# Side-chain changes in a nanobody against a ParE-like toxin

The target is a ParE-like toxin domain protein from a type II toxin-antitoxin system of Bacillales.

Target sequence: MDLTFSLTKKMEKLIKKLEKRQRKLVDEYENKKEIILKNPGIGKTLKGDLSEYRVYDWTIQGTGIRLAYVYYMEDNHIVFVYFGTRENFYQELGRYVN

Starting nanobody sequence: EVQLVESGGGLVQTGDSLRLSCAASGSTSGILLWAWFRQAPGKQRELVARVLSSGRISYADFAKVRFTISRDTAKQTVYLQMSSLRPEDTAVYYCAVIYGPERYWGQGTQVTVSS

Computed backbone of the complex, before any changes:
Amino acid sequence: MDLTFSLTKKMEKLIKKLEKRQRKLVDEYENKKEIILKNPGIGKTLKGDLSEYRVYDWTIQGTGIRLAYVYYMEDNHIVFVYFGTRENFYQELGRYVN
Amino acid sequence: EVQLVESGGGLVQTGDSLRLSCAASGSTSGILLWAWFRQAPGKQRELVARVLSSGRISYADFAKVRFTISRDTAKQTVYLQMSSLRPEDTAVYYCAVIYGPERYWGQGTQVTVSS
């Protein structure tokens, strides 16, 4: 079964909003998405209520960025749910998955 | 929430065809993926077929030739057309969706194929 991915509606809106004014950040997301698609297990699992989510961290020009996703192994499918800066990331992720 | 109801299972003979249906109710606009899984007694649940909201379809190797997944968007229903059934296809068949970032399951429908 080939690996596939989807974005949640909220994630799609986030990307669309950023495309107009923060293209460099969208390019970073696209690059890291490709890395995750080649190795779905690379993200670290979160603790607590969000333990089904994996997070891939990186830094751009001194700023920490995180990309959150779920990997459904039985389907070989990845759902991307949010990305943003390290500040308030856990709280923002909760808003994006609810 | 999304609720899923499977139907169309039953007892059939080797070589027969069946069509399974899975109707979704509730808010369905957030469904990212529809899937059929099956689980035979004493075995792990396995993916049979899936269709993404984009329309992209994928099949497990054992299903590629004999099974067809399709979707009726007006009825919020997904189908699994099974042809040339064999005893090894005997299982409970489950409809499943990924809705937002979460997985939802139907109750399952039994398919039994006699020799």

The site centres on target strand residues, including T4, S6, Y72, H77 and V79. Around them lie the target's M1, Y53 and V97, its acidic D2, E74 and D75, and its basic K9.

Numbering is sequential along each chain, and residues belong to the nanobody unless assigned to the target. Each variant is compared with the reference, the best design so far. None was made or assayed; all structures and outcomes are predictions.

## S29->W and L52->Y

With S29->W and L52->Y, predicted binding is greatly reduced. In the reference, S29 in CDR1 hydrogen-bonds to target K9, while L52 in CDR2 rests against target T4 and H77. The larger rings may not fit, but the variant cannot be placed reliably.

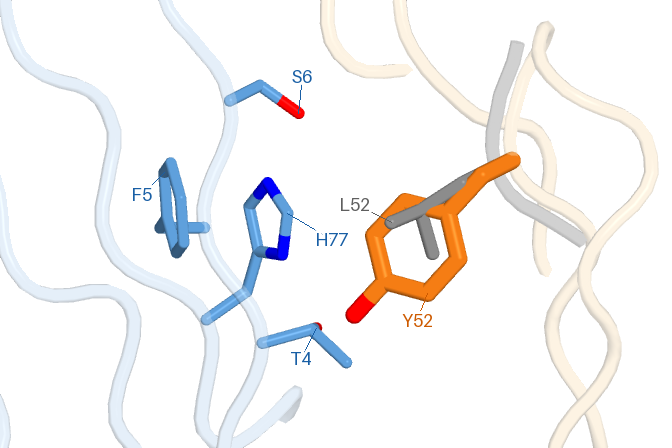
L52->Y overlaid on the reference pose near target T4 and H77, with the old side chain gray, the new orange and target residues blue. Each close-up shows one of several predicted models, with close polar atoms joined by dashes; some don't hold up in repeat predictions, and the text doesn't count them.

## S58->N and G100->Y

The modelled interaction gets weaker with S58->N and G100->Y. Position 58 in CDR2 still touches target M1. In CDR3, tyrosine turns glycine's marginal contact into packing against target T8, Y53, V79, V81 and V97, and hydrogen-bonds to that Y53. However, hydrogen bonds from S29 to target K9 and from R50 to target N76 disappear, perhaps the price of accommodating the ring.

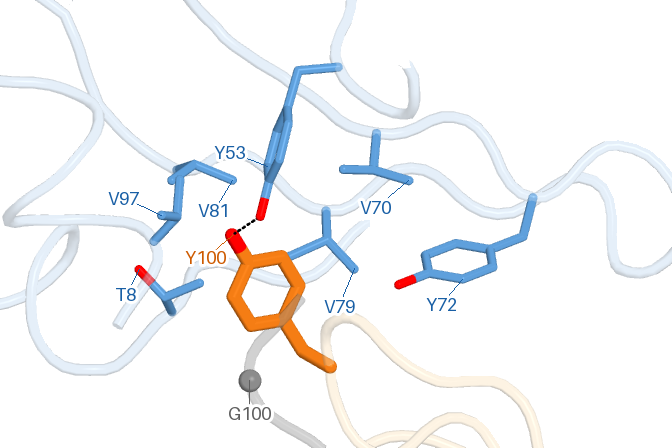
G100->Y among target T8, Y53, V79, V81 and V97.

## L33->K and I98->F

The variant carrying L33->K and I98->F is far inferior by the score. Both L33 in CDR1 and I98 in CDR3 originally touch target H77, and I98 also meets target Y72. No dependable arrangement emerges to show whether charge or bulk is responsible.

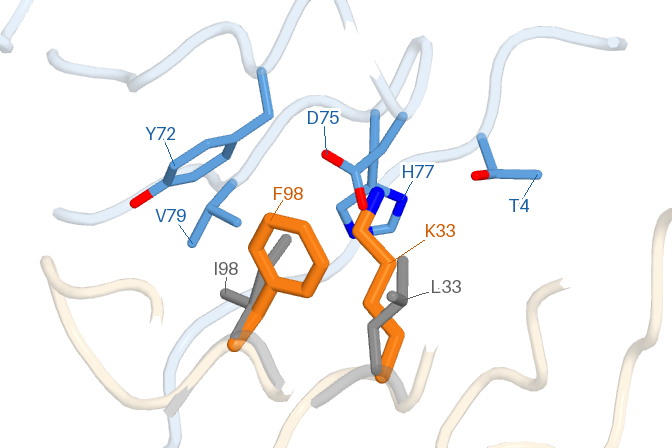
L33->K and I98->F overlaid on the reference pose near target Y72 and H77.

## L52->Y and P101->Y

Combining L52->Y with P101->Y sharply reduces predicted binding. P101 in CDR3 normally sits against target Y53 and V97, its backbone hydrogen-bonded to target Y72. Replacing proline could loosen the loop, but the new geometry is uncertain and Y52 may contribute.

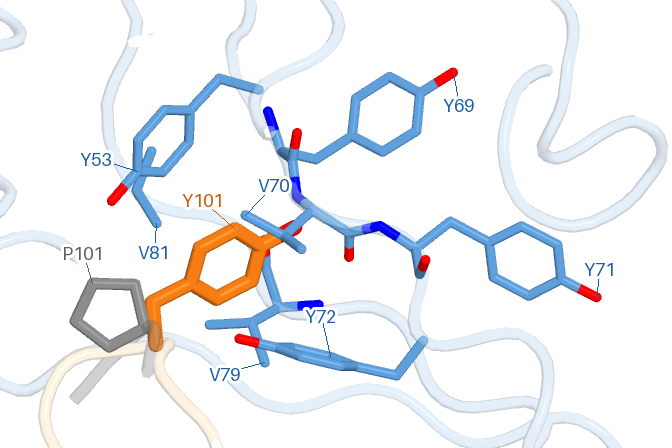
P101->Y overlaid on the reference pose near target Y53 and Y72.

## S29->D and S58->G

With S29->D and S58->G, predicted binding is improved. Aspartate keeps the backbone hydrogen bond to target K9 and adds a salt bridge with it. Glycine only grazes target M1, while framework L47 loses contact with target D75 and R50 loses its bond to target N76. The new charge pair plausibly outweighs these losses, although neither change is tried alone. Both enter the reference.

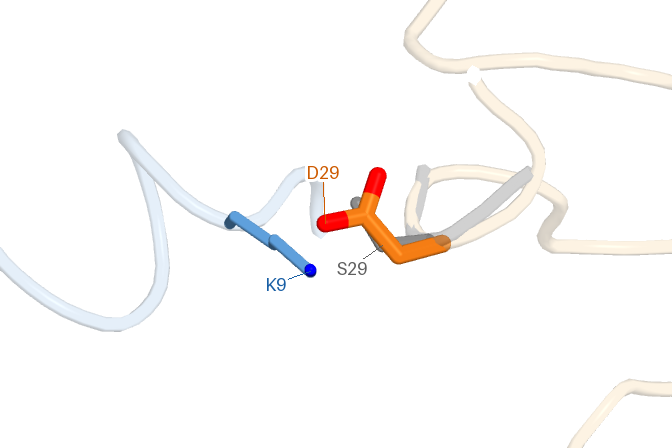
S29->D beside target K9.

## L32->G and L52->Y

The modelled interaction gets much weaker after L32->G and L52->Y. Glycine removes the CDR1 side chain that covers target S6 and V79, while tyrosine enlarges the one facing target T4 and H77. Either could spoil the fit, but the resulting complex is too uncertain to interpret.

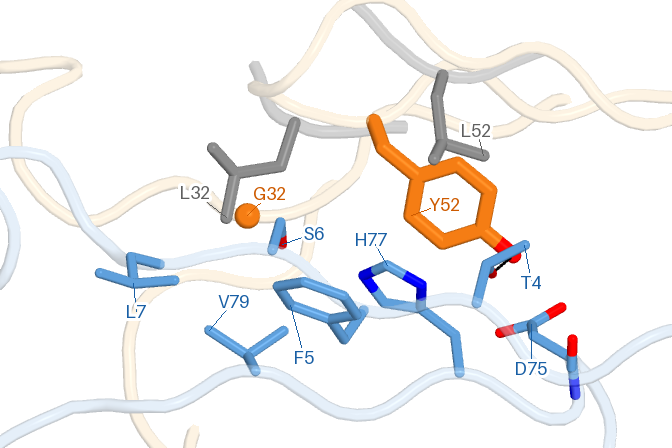
L32->G and L52->Y near target T4, S6, H77 and V79.

## I98->V and P101->I

Together, I98->V and P101->I are far inferior by the score. Valine still touches target Y72. I101 retains the backbone bond to target Y72 and contact with target Y53, but exchanges target V97 for target V70 and V79. These modest shifts do not explain so large a decline; lost proline rigidity is one possibility.

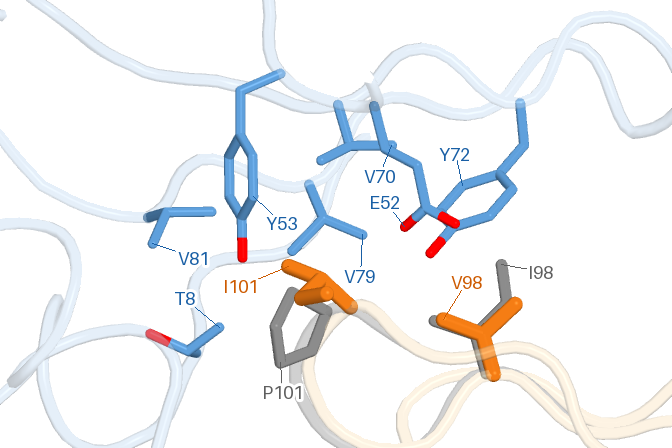
I98->V and P101->I near target Y53, V70, Y72 and V79.

## D29->H and Y59->R

Predicted binding is reduced by D29->H and Y59->R. Histidine preserves the backbone bond to target K9 but gives up the salt bridge, while position 59 in CDR2 only brushes target M1 before and after. This supports the inference that negative charge helps at position 29.

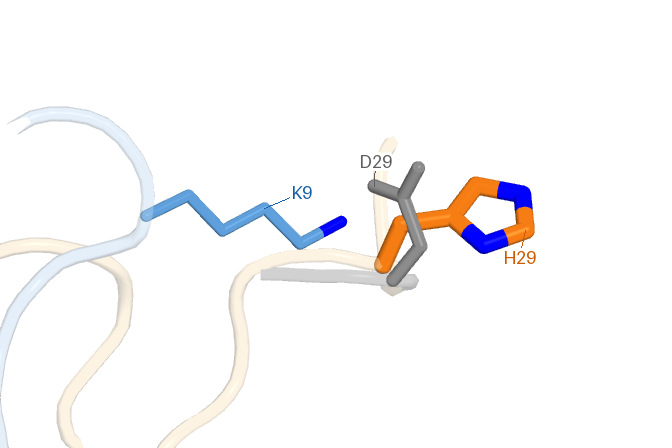
D29->H beside target K9.

## P101->F and E102->V

Introducing P101->F and E102->V makes the modelled interaction much weaker. Phenylalanine keeps proline's contacts and adds target V81, while position 102 remains at the fringe of target Y72. The contacts leave the decline unexplained, though proline's constraint on the backbone is again removed.

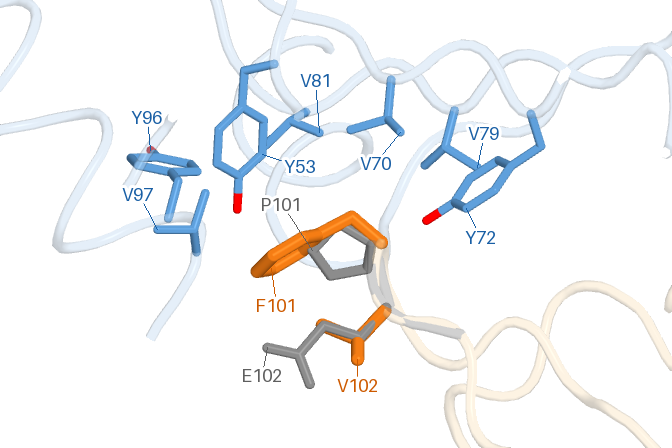
P101->F and E102->V near target Y53, Y72, V81 and V97.

## R50->V and L52->Y

With R50->V and L52->Y, the design is far inferior by the score. R50 in CDR2 ordinarily lies against target M1 and T4, hydrogen-bonding to that threonine and to the backbone of target D2 and D75. Valine's side chain cannot supply those bonds, but Y52 is also present and no trustworthy placement is found.

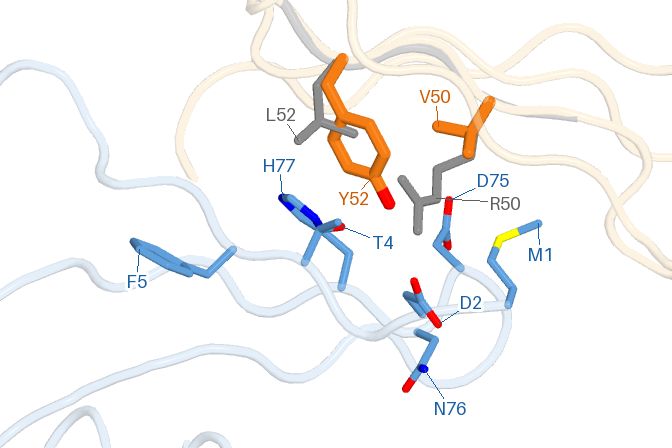
R50->V and L52->Y overlaid on the reference pose near target D2, T4, D75 and H77.

## D29->S and R103->F

Predicted binding is greatly reduced by D29->S and R103->F. The changes remove the charges behind two salt bridges, from D29 to target K9 and from R103 in CDR3 to target D75. That loss is a likely cause, although the new contacts cannot be established.

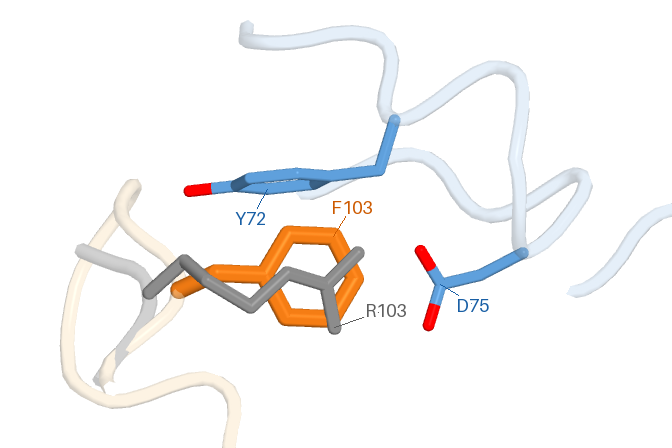
R103->F overlaid on the reference pose near target Y72 and D75.

## I98->V and P101->R

Pairing I98->V with P101->R leaves the modelled interaction much weaker. Valine shortens the side chain beside target Y72, and a flexible, charged arginine replaces the compact ring against target Y53 and V97. The binding geometry is unresolved, and either change could be responsible.

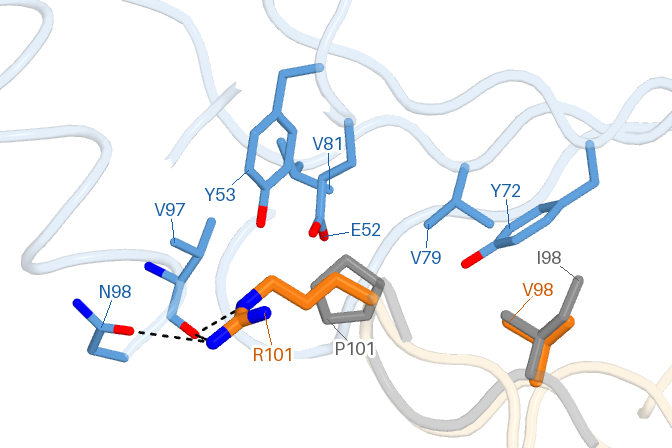
I98->V and P101->R near target Y53, Y72 and V97.

## L32->F and R50->W

The variant with L32->F and R50->W is far inferior by the score. Phenylalanine adds bulk where leucine meets target S6 and V79, and tryptophan is unlikely to reproduce arginine's spread of hydrogen bonds. Without a reliable structure, both explanations remain tentative.

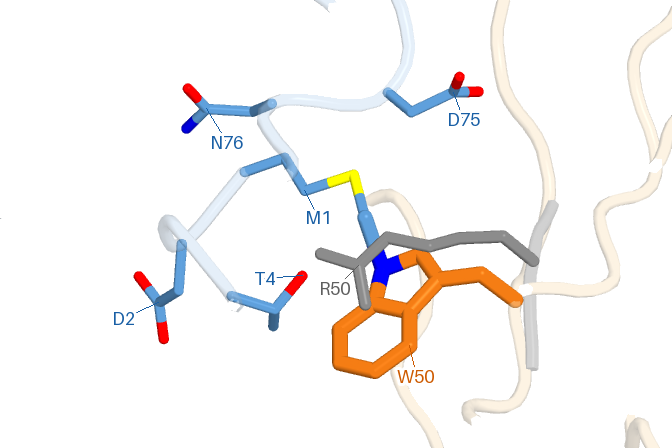
R50->W near target M1, D2, T4 and D75.

## Y99->Q and E102->H

The modelled interaction gets stronger with Y99->Q and E102->H, both in CDR3. Position 99 has no persistent target contact in either form. Where glutamate scarcely reaches the target, H102 makes a backbone hydrogen bond to target Y72 and bonds to the backbone of target V97. L32 also gains contact with target L7. The contacts point to histidine, but an indirect effect of glutamine is possible. Both changes join the reference.

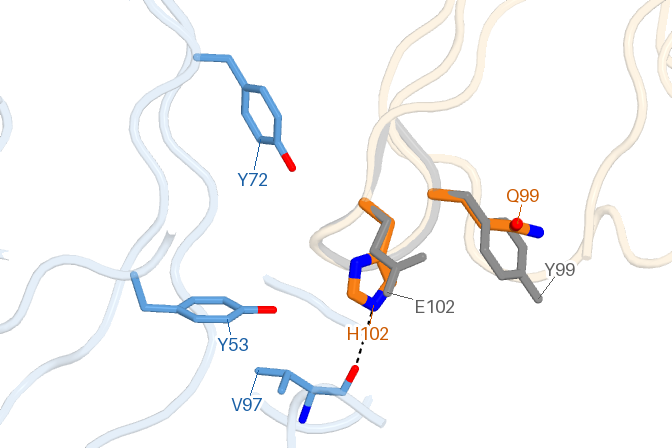
Y99->Q and E102->H with target Y53, Y72 and V97.

## L33->E and R56->L

After L33->E and R56->L, predicted binding is essentially unchanged. Position 33 shifts from target H77 to the like-charged target D75. In CDR2, position 56 loses its salt bridge with target D2 and most of its contact with target T4, and H102 loses its bond to target Y72. The contacts do not explain this tolerance. The reference keeps L33 and R56.

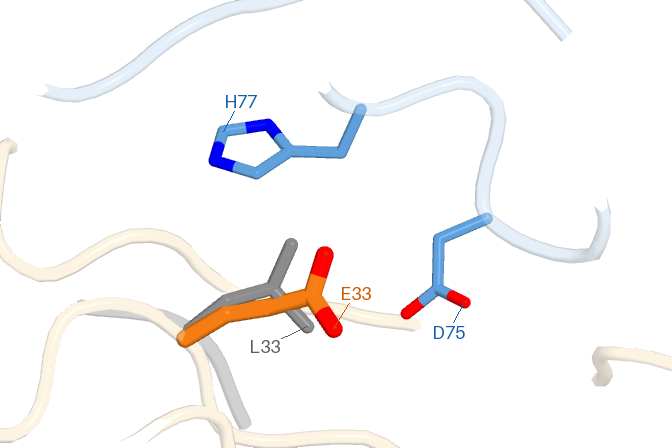
L33->E beside target D75 and H77.

## H102->W and R103->K

The combination of H102->W and R103->K is inferior by the score. Tryptophan touches target V97 and bonds to its backbone, but loses the bond to target Y72; L32 also leaves target L7. Lysine pairs with both target E74 and D75, F37 and L47 regain target D75, and R50 bonds again to target N76. These gains apparently fail to offset the losses.

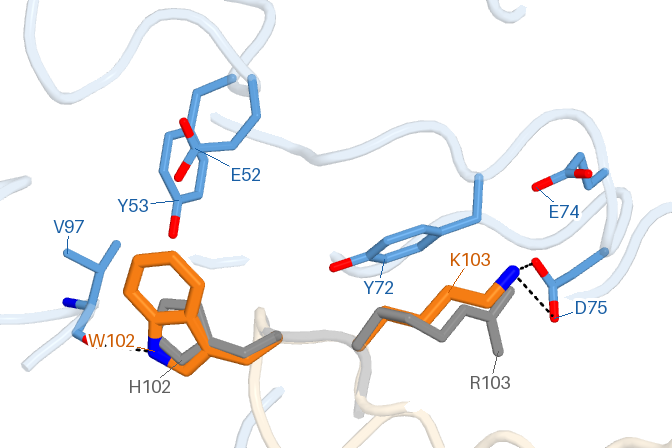
H102->W and R103->K near target Y72, E74, D75 and V97.

## L33->Q and R103->L

With L33->Q and R103->L, the modelled interaction gets much weaker. Glutamine replaces the leucine against target H77, and L103 cannot form arginine's salt bridge with target D75. The variant's placement is doubtful, but the earlier tolerance of E33 suggests that position 103 matters more.

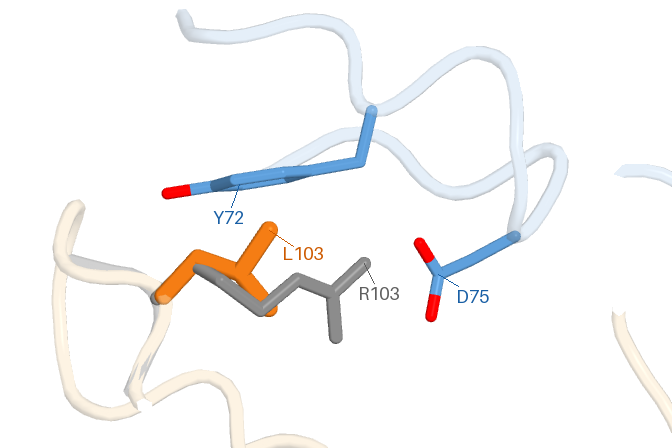
R103->L overlaid on the reference pose near target Y72 and D75.

## L33->I and H102->D

Predicted binding is reduced by L33->I and H102->D. Isoleucine maintains contact with target H77. Aspartate loses histidine's bonds to target Y72 and V97 and lies near the acidic target E52, while L32 parts from target L7. Lost bonding and charge repulsion probably contribute.

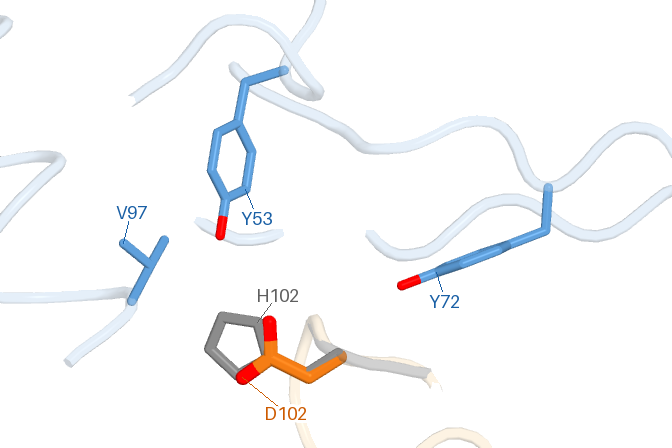
H102->D near target Y53, Y72 and V97.

## The design with S29->D, S58->G, Y99->Q and E102->H

The best design carries these four changes. It is far superior to the starting nanobody by the score, and its interface is predicted with confidence.

Final sequence: EVQLVESGGGLVQTGDSLRLSCAASGSTDGILLWAWFRQAPGKQRELVARVLSSGRIGYADFAKVRFTISRDTAKQTVYLQMSSLRPEDTAVYYCAVIQGPHRYWGQGTQVTVSS

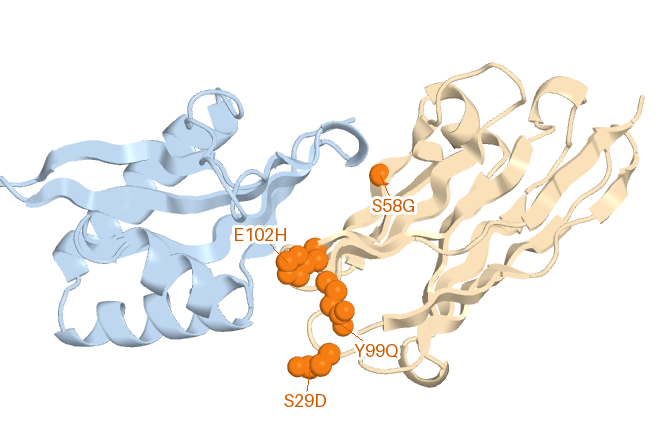
The final complex, with the target pale blue, the nanobody pale orange and side chains that differ from the start as orange spheres.

## What this target wants from a binder

The predictions favor moderately sized nonpolar side chains across the site: L32 against target S6, L7 and V79, L52 against target T4 and H77, I98 against target Y72, and P101 against target Y53 and V97.

Around these, they favor an acid at position 29 for target K9, arginine at 103 for target D75, arginine at 50 for hydrogen bonds to target D2, T4 and D75, and histidine at 102 for target Y72 and V97. Framework F37 and R45 meet target E74, and L47 meets target M1, though none is varied. Positions 33 and 56 appear more forgiving in one combination.

Because the changes come in pairs, single-position rules remain inferences. The predictions argue against aromatic bulk at 52 or 100, replacing L32, R50 or P101, an acid at 102, and an uncharged residue at 103. Extra contacts alone do not ensure better predicted binding.